The target was a DUF7226 domain-containing protein from a Myxococcales bacterium. Its sequence: MQTLDVPQANDLDTVRAVVHAAWRGAGNLDAIADFTGFSRRHTHYRAHAARILGLLRVEEDEVFLTPLGERLVGTDPHTDKERMVLGQAVEQSPVMQVLAPDLLGREPPSIDDLAERLFQECKLSTTTARRRANGLLAWRRRVLGHALKGWPEPAPAEPAKPKTKGEQLSLF

The starting design was a 75-residue minibinder: QRPLTDAEFERAIAILERSVAEFRAEFRRYGLDPDESGLLLDDYQALQILRAAREAGEIPEDIKLLAREVLEADQ

Predicted complex (target, then binder):
């Protein structure tokens, strides 16, 4: 398993924002970065997490919305319907079935067990394997409905103006 | 594998410092708190590890590998 197959975006709200950008017509990583206002680096992390979850296809720099990604953005954020789609995305992910088939079970896997699996499946430092394991546990909390503060509803987009601050008005 | 230079270690820290600054700017724009609420960027955790090793004056091999991971991801 390659390092890029291990999720590095811990916040599923920002992963959803990337999927939403693709639904709005952003067809590559630069367009997603422009739409969301995310940096290039963070857009990359979040797009790959969406790919791992089967919410996007990412082919070189091109991005395509999947049927599952379309279902996700059709839900309201932080609702039971959203969490059901996110849970399906985790459970259907081949990468997640290798790394954490028990992630959404009644008992959380221990961070040490997850880190050991990650260390065995990928060429990672032990500290990175532990950080990635902690990120997967954050996904579990978000999918099972443990409270995380969500992004606010985006303001209506304003017409583009010269010298716009680079802020993105349609973040979610 | 080749030795990690002091310059490479400091470059890894600088990459992570820039990443954290970008993350904080994203969240400040929308009034969100990027703290322990589960919005914490993975790069921030890596930064804290590298800074602690620098402060200790000794960089274990596992921490050198982390710094290499940061440099490779930036390419």
């Amino acid at each position: 398993m390659q390092t890029l197959d291990v999720p590095q975006a811990n916040d599923l709200d920002t992963v959803r924002a990337v999927v939403h950008a693709a639904w709005r017509g952003a067809g590559n990583l630069d367009a997603i970065a422009d739409f969301t206002g995310f940096s290039r680096r963070h857009t990359h992390y979040r797009a790959h997490a969406a790919r791992i979850l089967g919410l996007l296809r990412v082919e070189e720099d091109e991005v395509f919305l999947t049927p599952l990604g379309e279902r996700l953005v059709g839900t309201d954020p932080h609702t039971d319907k959203e969490r059901m789609v996110l849970g399906q995305a985790v459970e259907q992910s081949p990468v997640m079935q290798v790394l954490a088939p028990d992630l959404l079970g009644r008992e959380p896997p221990s961070i040490d067990d997850l880190a050991e699996r990650l260390f065995q499946e990928c060429k990672l430092s032990t500290t990175t394997a532990r950080r990635r394991a902690n990120g997967l546990l954050a996904w579990r909390r978000r999918v099972l409905g443990h409270a995380l503060k969500g992004w606010p509803e985006p303001a209506p987009a304003e017409p583009a103006k010269p010298k716009t601050k680079g802020e993105q008005l349609s973040l979610f | 594998q080749r030795p990690l230079t002091d310059a490479e270690f400091e470059r890894a820290i600088a990459i992570l410092e820039r990443s954290v600054a970008e993350f904080r700017a994203e969240f400040r724009r929308y009034g969100l708190d990027p703290d322990e609420s589960g919005l914490l960027l993975d790069d921030y955790q890596a930064l804290q590890i590298l800074r602690a090793a620098r402060e200790a004056g000794e960089i274990p091999e596992d921490i050198k590998l982390l710094a290499r991971e940061v440099l490779e991801a930036d390419q």

The site combined a basic, partly aromatic patch (target F38, R41, H42, Y45 and R46), a hydroxyl-rich stretch (S125 to T128) leading to R131 and R132, and a loop carrying W151 and P152. Binder helix 1 lay against the first patch, helix 3 reached arginines in both regions, and helix 4 met the hydroxyl-rich stretch. All structures and outcomes here were predicted by computation, with nothing measured in a lab.

## Round 1: I49R/D62E

With I49R/D62E, the modelled interface deteriorated sharply from the start. Binder D62, in helix 4, had hydrogen-bonded to target T126 and T127, while I49 in helix 3 only grazed target T127 and R131. No reliable binding arrangement emerged. The longer acid may have overshot its partners, or the new arginine may have repelled target R131.

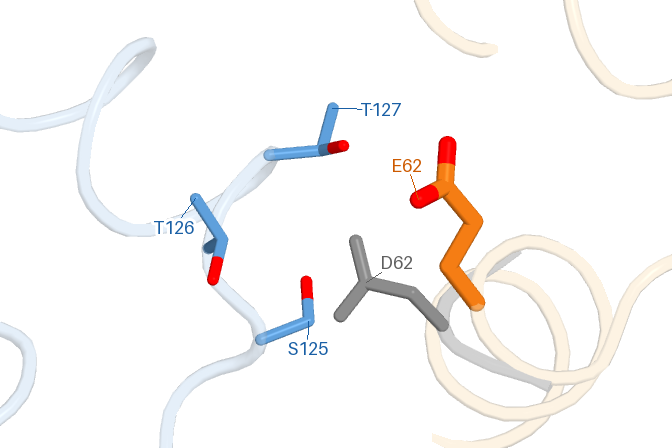
D62E near target S125, T126 and T127, with the old side chain gray, the new one orange and target residues blue. Only one of the repeated predictions is pictured each time, with dashes for its possible hydrogen bonds; the discussion ignores those that don't recur across predictions.

## Round 2: D42N/L66T

D42N/L66T came out behind in the prediction. In binder helix 3, N42 kept hydrogen bonds to target R131 and R132 but lost the aspartate's salt bridges. In helix 4, T66 replaced a glancing leucine contact with a hydrogen bond to target S125. The lost charge probably outweighed that gain.

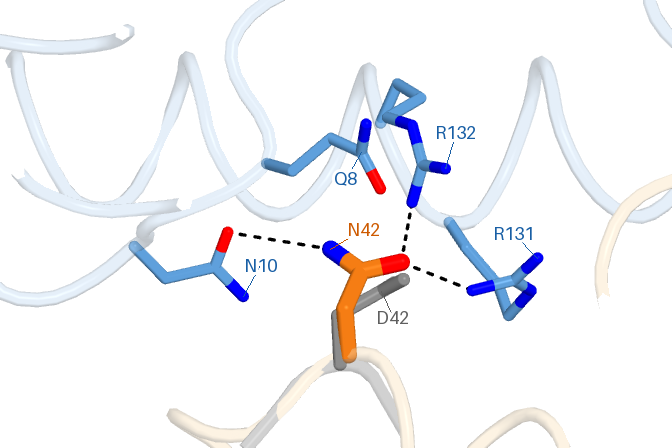
D42N beside target Q8, N10, R131 and R132.

## Round 3: L16R/D43N

The predicted effect of L16R/D43N was strongly negative. Binder D43, in helix 3, had formed a salt bridge with target R41 and a hydrogen bond with Y45; L16 in helix 1 had brushed the same arginine. The variant could not be placed confidently, perhaps because both changes made the binder more positive there.

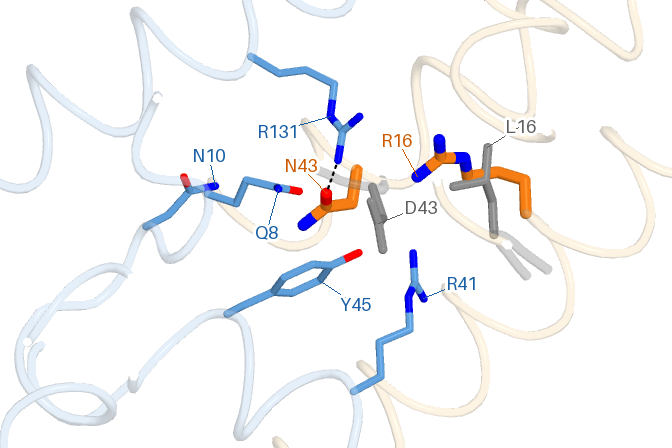
L16R/D43N with target Q8, R41 and Y45.

## Round 4: L32F/D42W

L32F/D42W fell far behind in the prediction. Binder loop residue L32 had rested on target W151 and P152, and binder D42 had paired with target R131 and R132. The new placement was uncertain. Trading that acid for a bulky, neutral ring was the likelier cause.

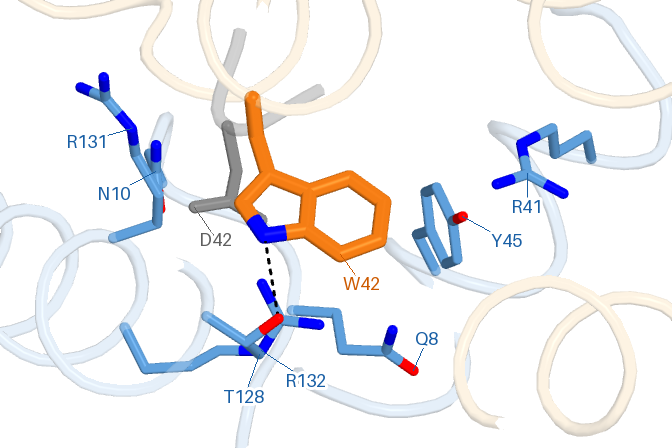
D42W among target Q8, Y45, R131 and R132.

## Round 5: E22K/D74N

The E22K/D74N variant was predicted to bind much more weakly. Binder E22 in helix 1 had hydrogen-bonded to target S39, and D74 in helix 4 had paired with target R41. No dependable complex resulted, plausibly because both changes removed negative charge facing a basic site.

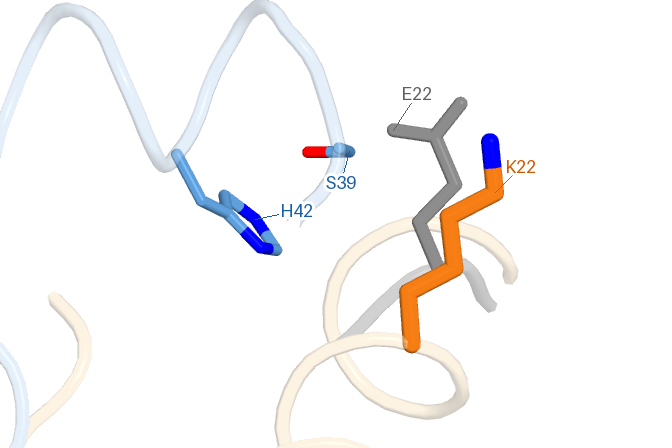
E22K next to target S39 and H42.

## Round 6: L66Y/E69M

L66Y/E69M, both in binder helix 4, had a negative predicted effect. E69 had hydrogen-bonded to target S125 and T128, which binder L66 only skimmed. The binder docked differently, and neither new residue held a steady contact. Methionine probably could not replace the carboxylate as an acceptor.

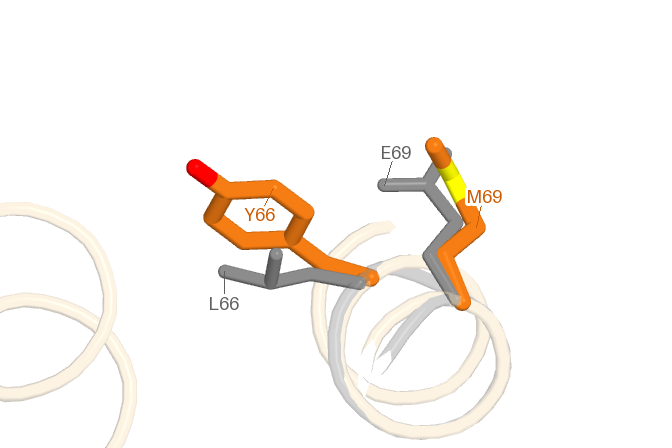
L66Y/E69M, with the earlier binder superimposed on the variant.

## Round 7: R29T/D42W

The modelled interface deteriorated greatly with R29T/D42W. Binder R29 in helix 1 had hydrogen-bonded to the backbone of target G37, and the acid facing target R131 and R132 was again removed. As in round 4, no convincing placement emerged, casting suspicion on D42W, though it was never tried alone.

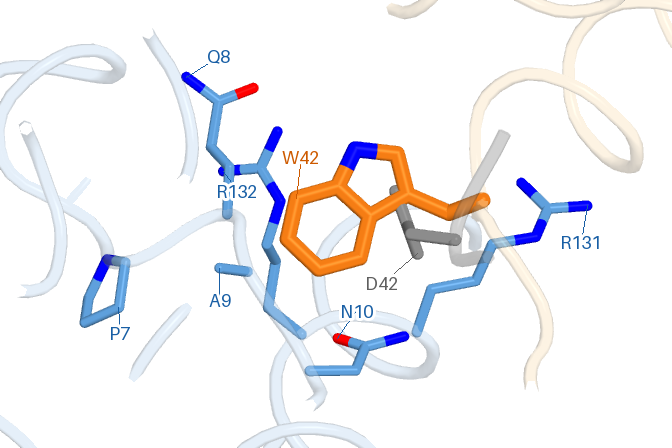
D42W with target Q8, N10, R131 and R132.

## Round 8: R18Q/L32Y

R18Q/L32Y came out ahead in the prediction and became the best design so far. Binder position 18, in helix 1, had no steady contact before or after, and Y32 lay on target W151 and P152 as leucine had. Binder D43 gained a hydrogen bond to target Q8 but lost its salt bridge to R41, and binder Y30 left target L171. These contacts did not clearly explain the gain.

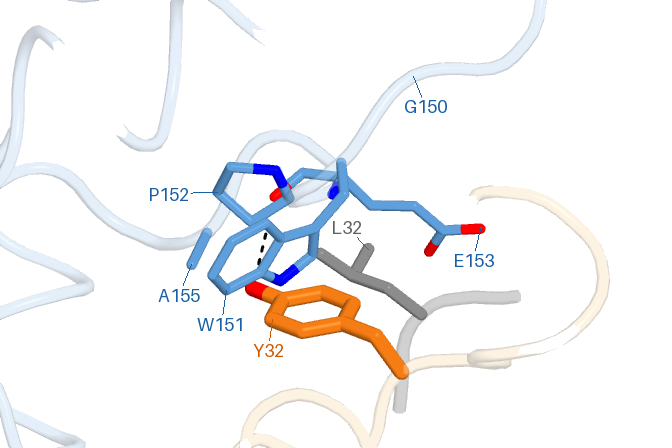
L32Y beside target G150, W151 and P152.

## Round 9: F27A/Y32K

With F27A/Y32K the modelled interface improved, and both changes were carried forward. In binder helix 1, A27 still touched target W151, and binder F23 now reached it too. Binder K32 kept that ring contact, gave up target P152 and hydrogen-bonded to the G150 backbone. The smaller alanine may have let the tryptophan settle against the helix.

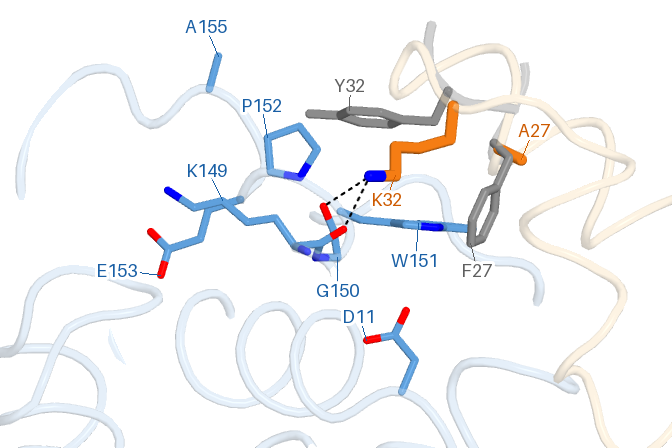
F27A/Y32K near target G150, W151 and P152.

## Round 10: S19R/E26Q

S19R/E26Q, both in binder helix 1, was predicted to bind far more weakly than the best design so far. S19 had hydrogen-bonded to target H42; binder E26 had paired with target R46 and bonded to the S39 backbone. The variant found no trustworthy placement. Neutralizing the acid, or crowding an arginine beside target R41, could have been responsible.

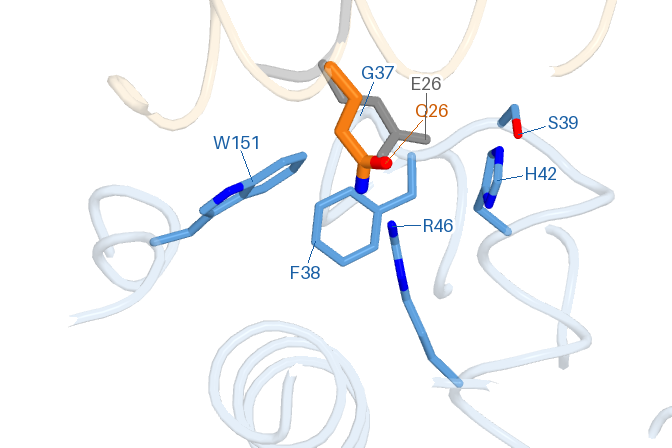
E26Q overlaid on the earlier design's pose, with target F38, S39, H42 and R46.

## Round 11: F23Y/E26D

F23Y/E26D finished behind in the prediction. Binder Y23 lay against target H42 and W151, as phenylalanine had. Binder D26 kept the salt bridge to target R46 but lost H42 and the S39 backbone bond, suggesting that reach mattered alongside charge. Binder Y30 and L41 also lost packing on target P152 and H42, respectively.

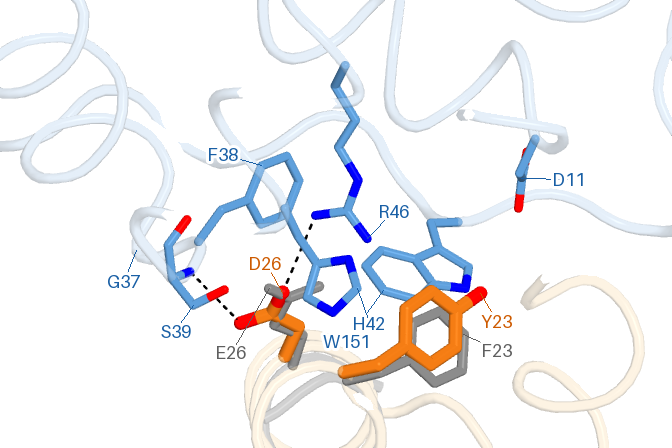
F23Y/E26D among target S39, H42, R46 and W151.

## Round 12: E26D/L40F

E26D/L40F had a large negative effect in the prediction. Binder D26 again held target R46 without the S39 bond, while F40 in helix 2 retained leucine's backbone hydrogen bond to target N10. The binder shifted: its F23 left target W151, its Y30 moved from target T36 and P152 to A17, and its K32 paired with target D11. The added ring may have compounded the shorter acid's cost.

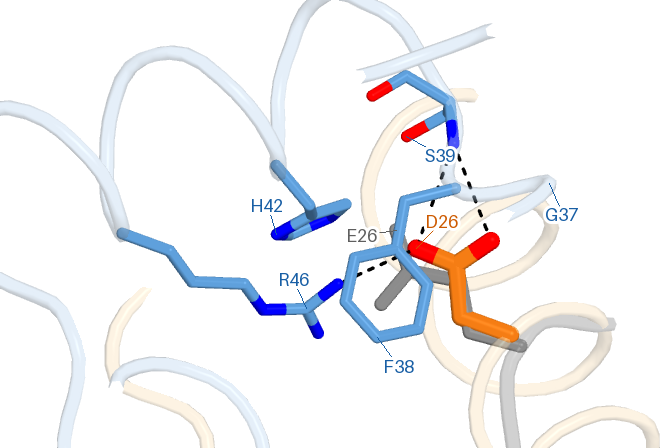
E26D near target F38, S39 and R46, with the earlier binder superimposed on the variant.

## Round 13: I15M/E69D

I15M/E69D made the modelled interface deteriorate severely. Binder position 15, in helix 1, only grazed target R41 either way. Binder D69 preserved the hydrogen bonds to target S125 and T128, but binder D62 lost its bond to the target T127 backbone, and binder L65 left target S125. The shorter acid perhaps held its partners at its neighbours' expense.

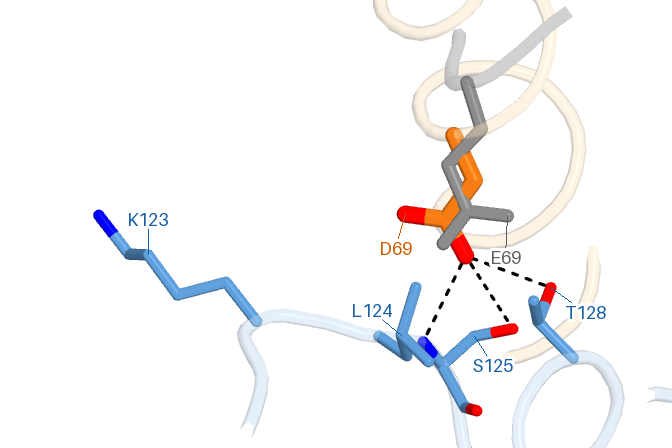
E69D beside target L124, S125 and T128.

## Round 14: K32I/D43F

Much weaker binding was predicted for K32I/D43F. Binder I32 stayed on target W151 without lysine's bond to G150. Binder F43 leaned on target H42 and Y45 but lost aspartate's hydrogen bond to Y45. Binder S19 also lost its hold on target R41 and H42, possibly displaced by the new ring.

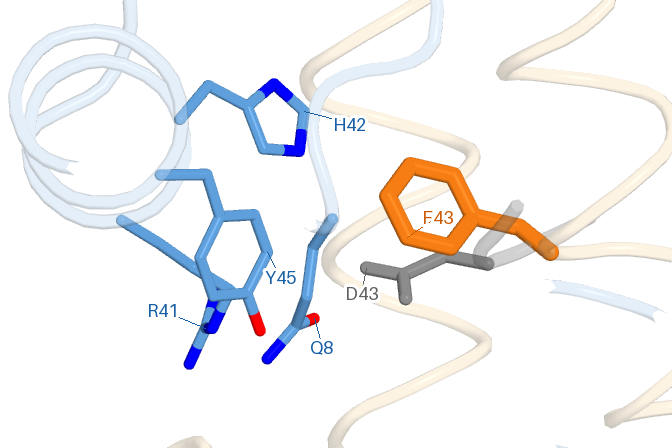
D43F with target R41, H42 and Y45.

## Round 15: Y30K/I49A

The prediction put Y30K/I49A far behind. Binder Y30, in helix 1, had hydrogen-bonded to the target T36 backbone and nestled against F38, W151 and P152; lysine merely brushed T36 and F38. Binder A49 lost isoleucine's marginal contacts. The binder shifted and its F23 and E26 lost contacts, suggesting that the tyrosine had helped seat helix 1.

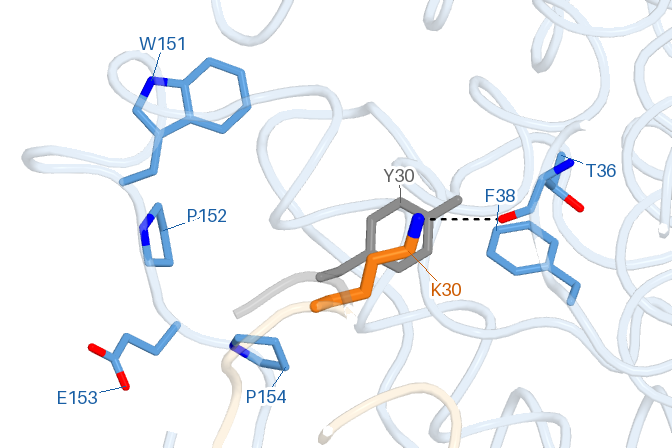
Y30K among target T36, F38, W151 and P152.

## Round 16: E26L/Y30F

For E26L/Y30F, the predicted effect was heavily negative. Binder L26 kept only target F38, forfeiting the R46 salt bridge and S39 bond. Binder F30 lost the bond to target T36 and exchanged W151 and P152 for L171 and F172 as the binder moved. Nonpolar packing alone apparently could not hold the helix in place.

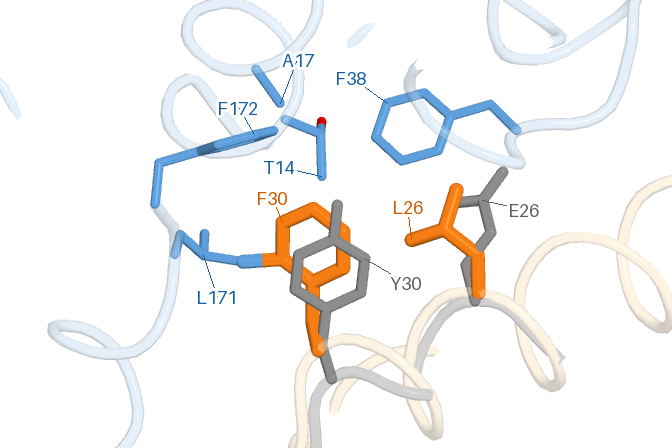
E26L/Y30F near target F38, L171 and F172, with the earlier binder superimposed on the variant.

## Round 17: K32L/G38A

K32L/G38A was predicted to bind more tightly and was kept. Binder L32 stayed on target W151 without lysine's bond to G150, and binder position 38 made no steady contact as either residue. The contacts did not explain the gain, though alanine may have stabilized helix 2, where it replaced a flexible glycine.

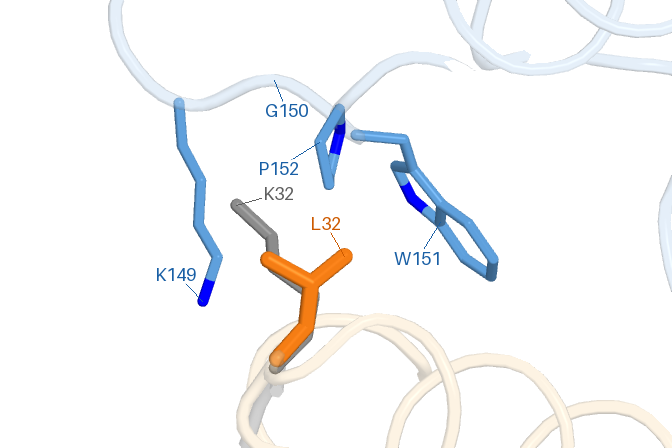
K32L beside target G150, W151 and P152.

## The resulting design

The best design overall came from round 17: QRPLTDAEFERAIAILEQSVAEFRAEARRYGLDPDESALLLDDYQALQILRAAREAGEIPEDIKLLAREVLEADQ

It differed from the start by R18Q/F27A/G38A, position 32 having returned to leucine. Its interface was modelled with confidence and came out far ahead of the starting one.

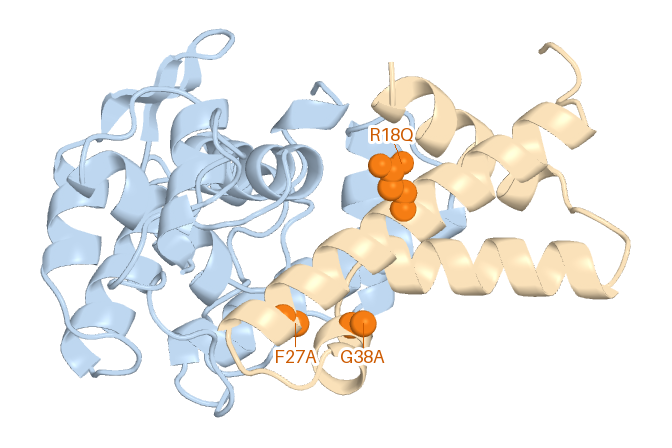
The final complex, with the target pale blue, the binder pale orange and side chains differing from the start as orange spheres.

## What this target wanted

The predictions favored acids facing the target's arginines: binder E26 at target R46, binder D42 at target R131 and R132, and binder D74 at target R41. They also favored carboxylates as hydrogen-bond acceptors, with binder D43 at target Y45 and binder D62 and E69 along target S125 to T128. Length appeared to matter, with glutamate preferred at binder positions 26 and 69.

Around target W151, the favored binder offered aromatic F23, small A27, nonpolar L32 and Y30, which combined ring packing with a hydrogen bond to target T36. Small, polar S19 on the binder suited target H42, and binder E22 suited target S39. Binder position 32 accepted several side chains.

The predictions disfavored designs that neutralized or resized the interface acids, added positive charge near the target's arginines, put large rings at binder positions 42 or 43, or replaced binder Y30. Because every round paired two changes, these preferences for individual positions remained inferences.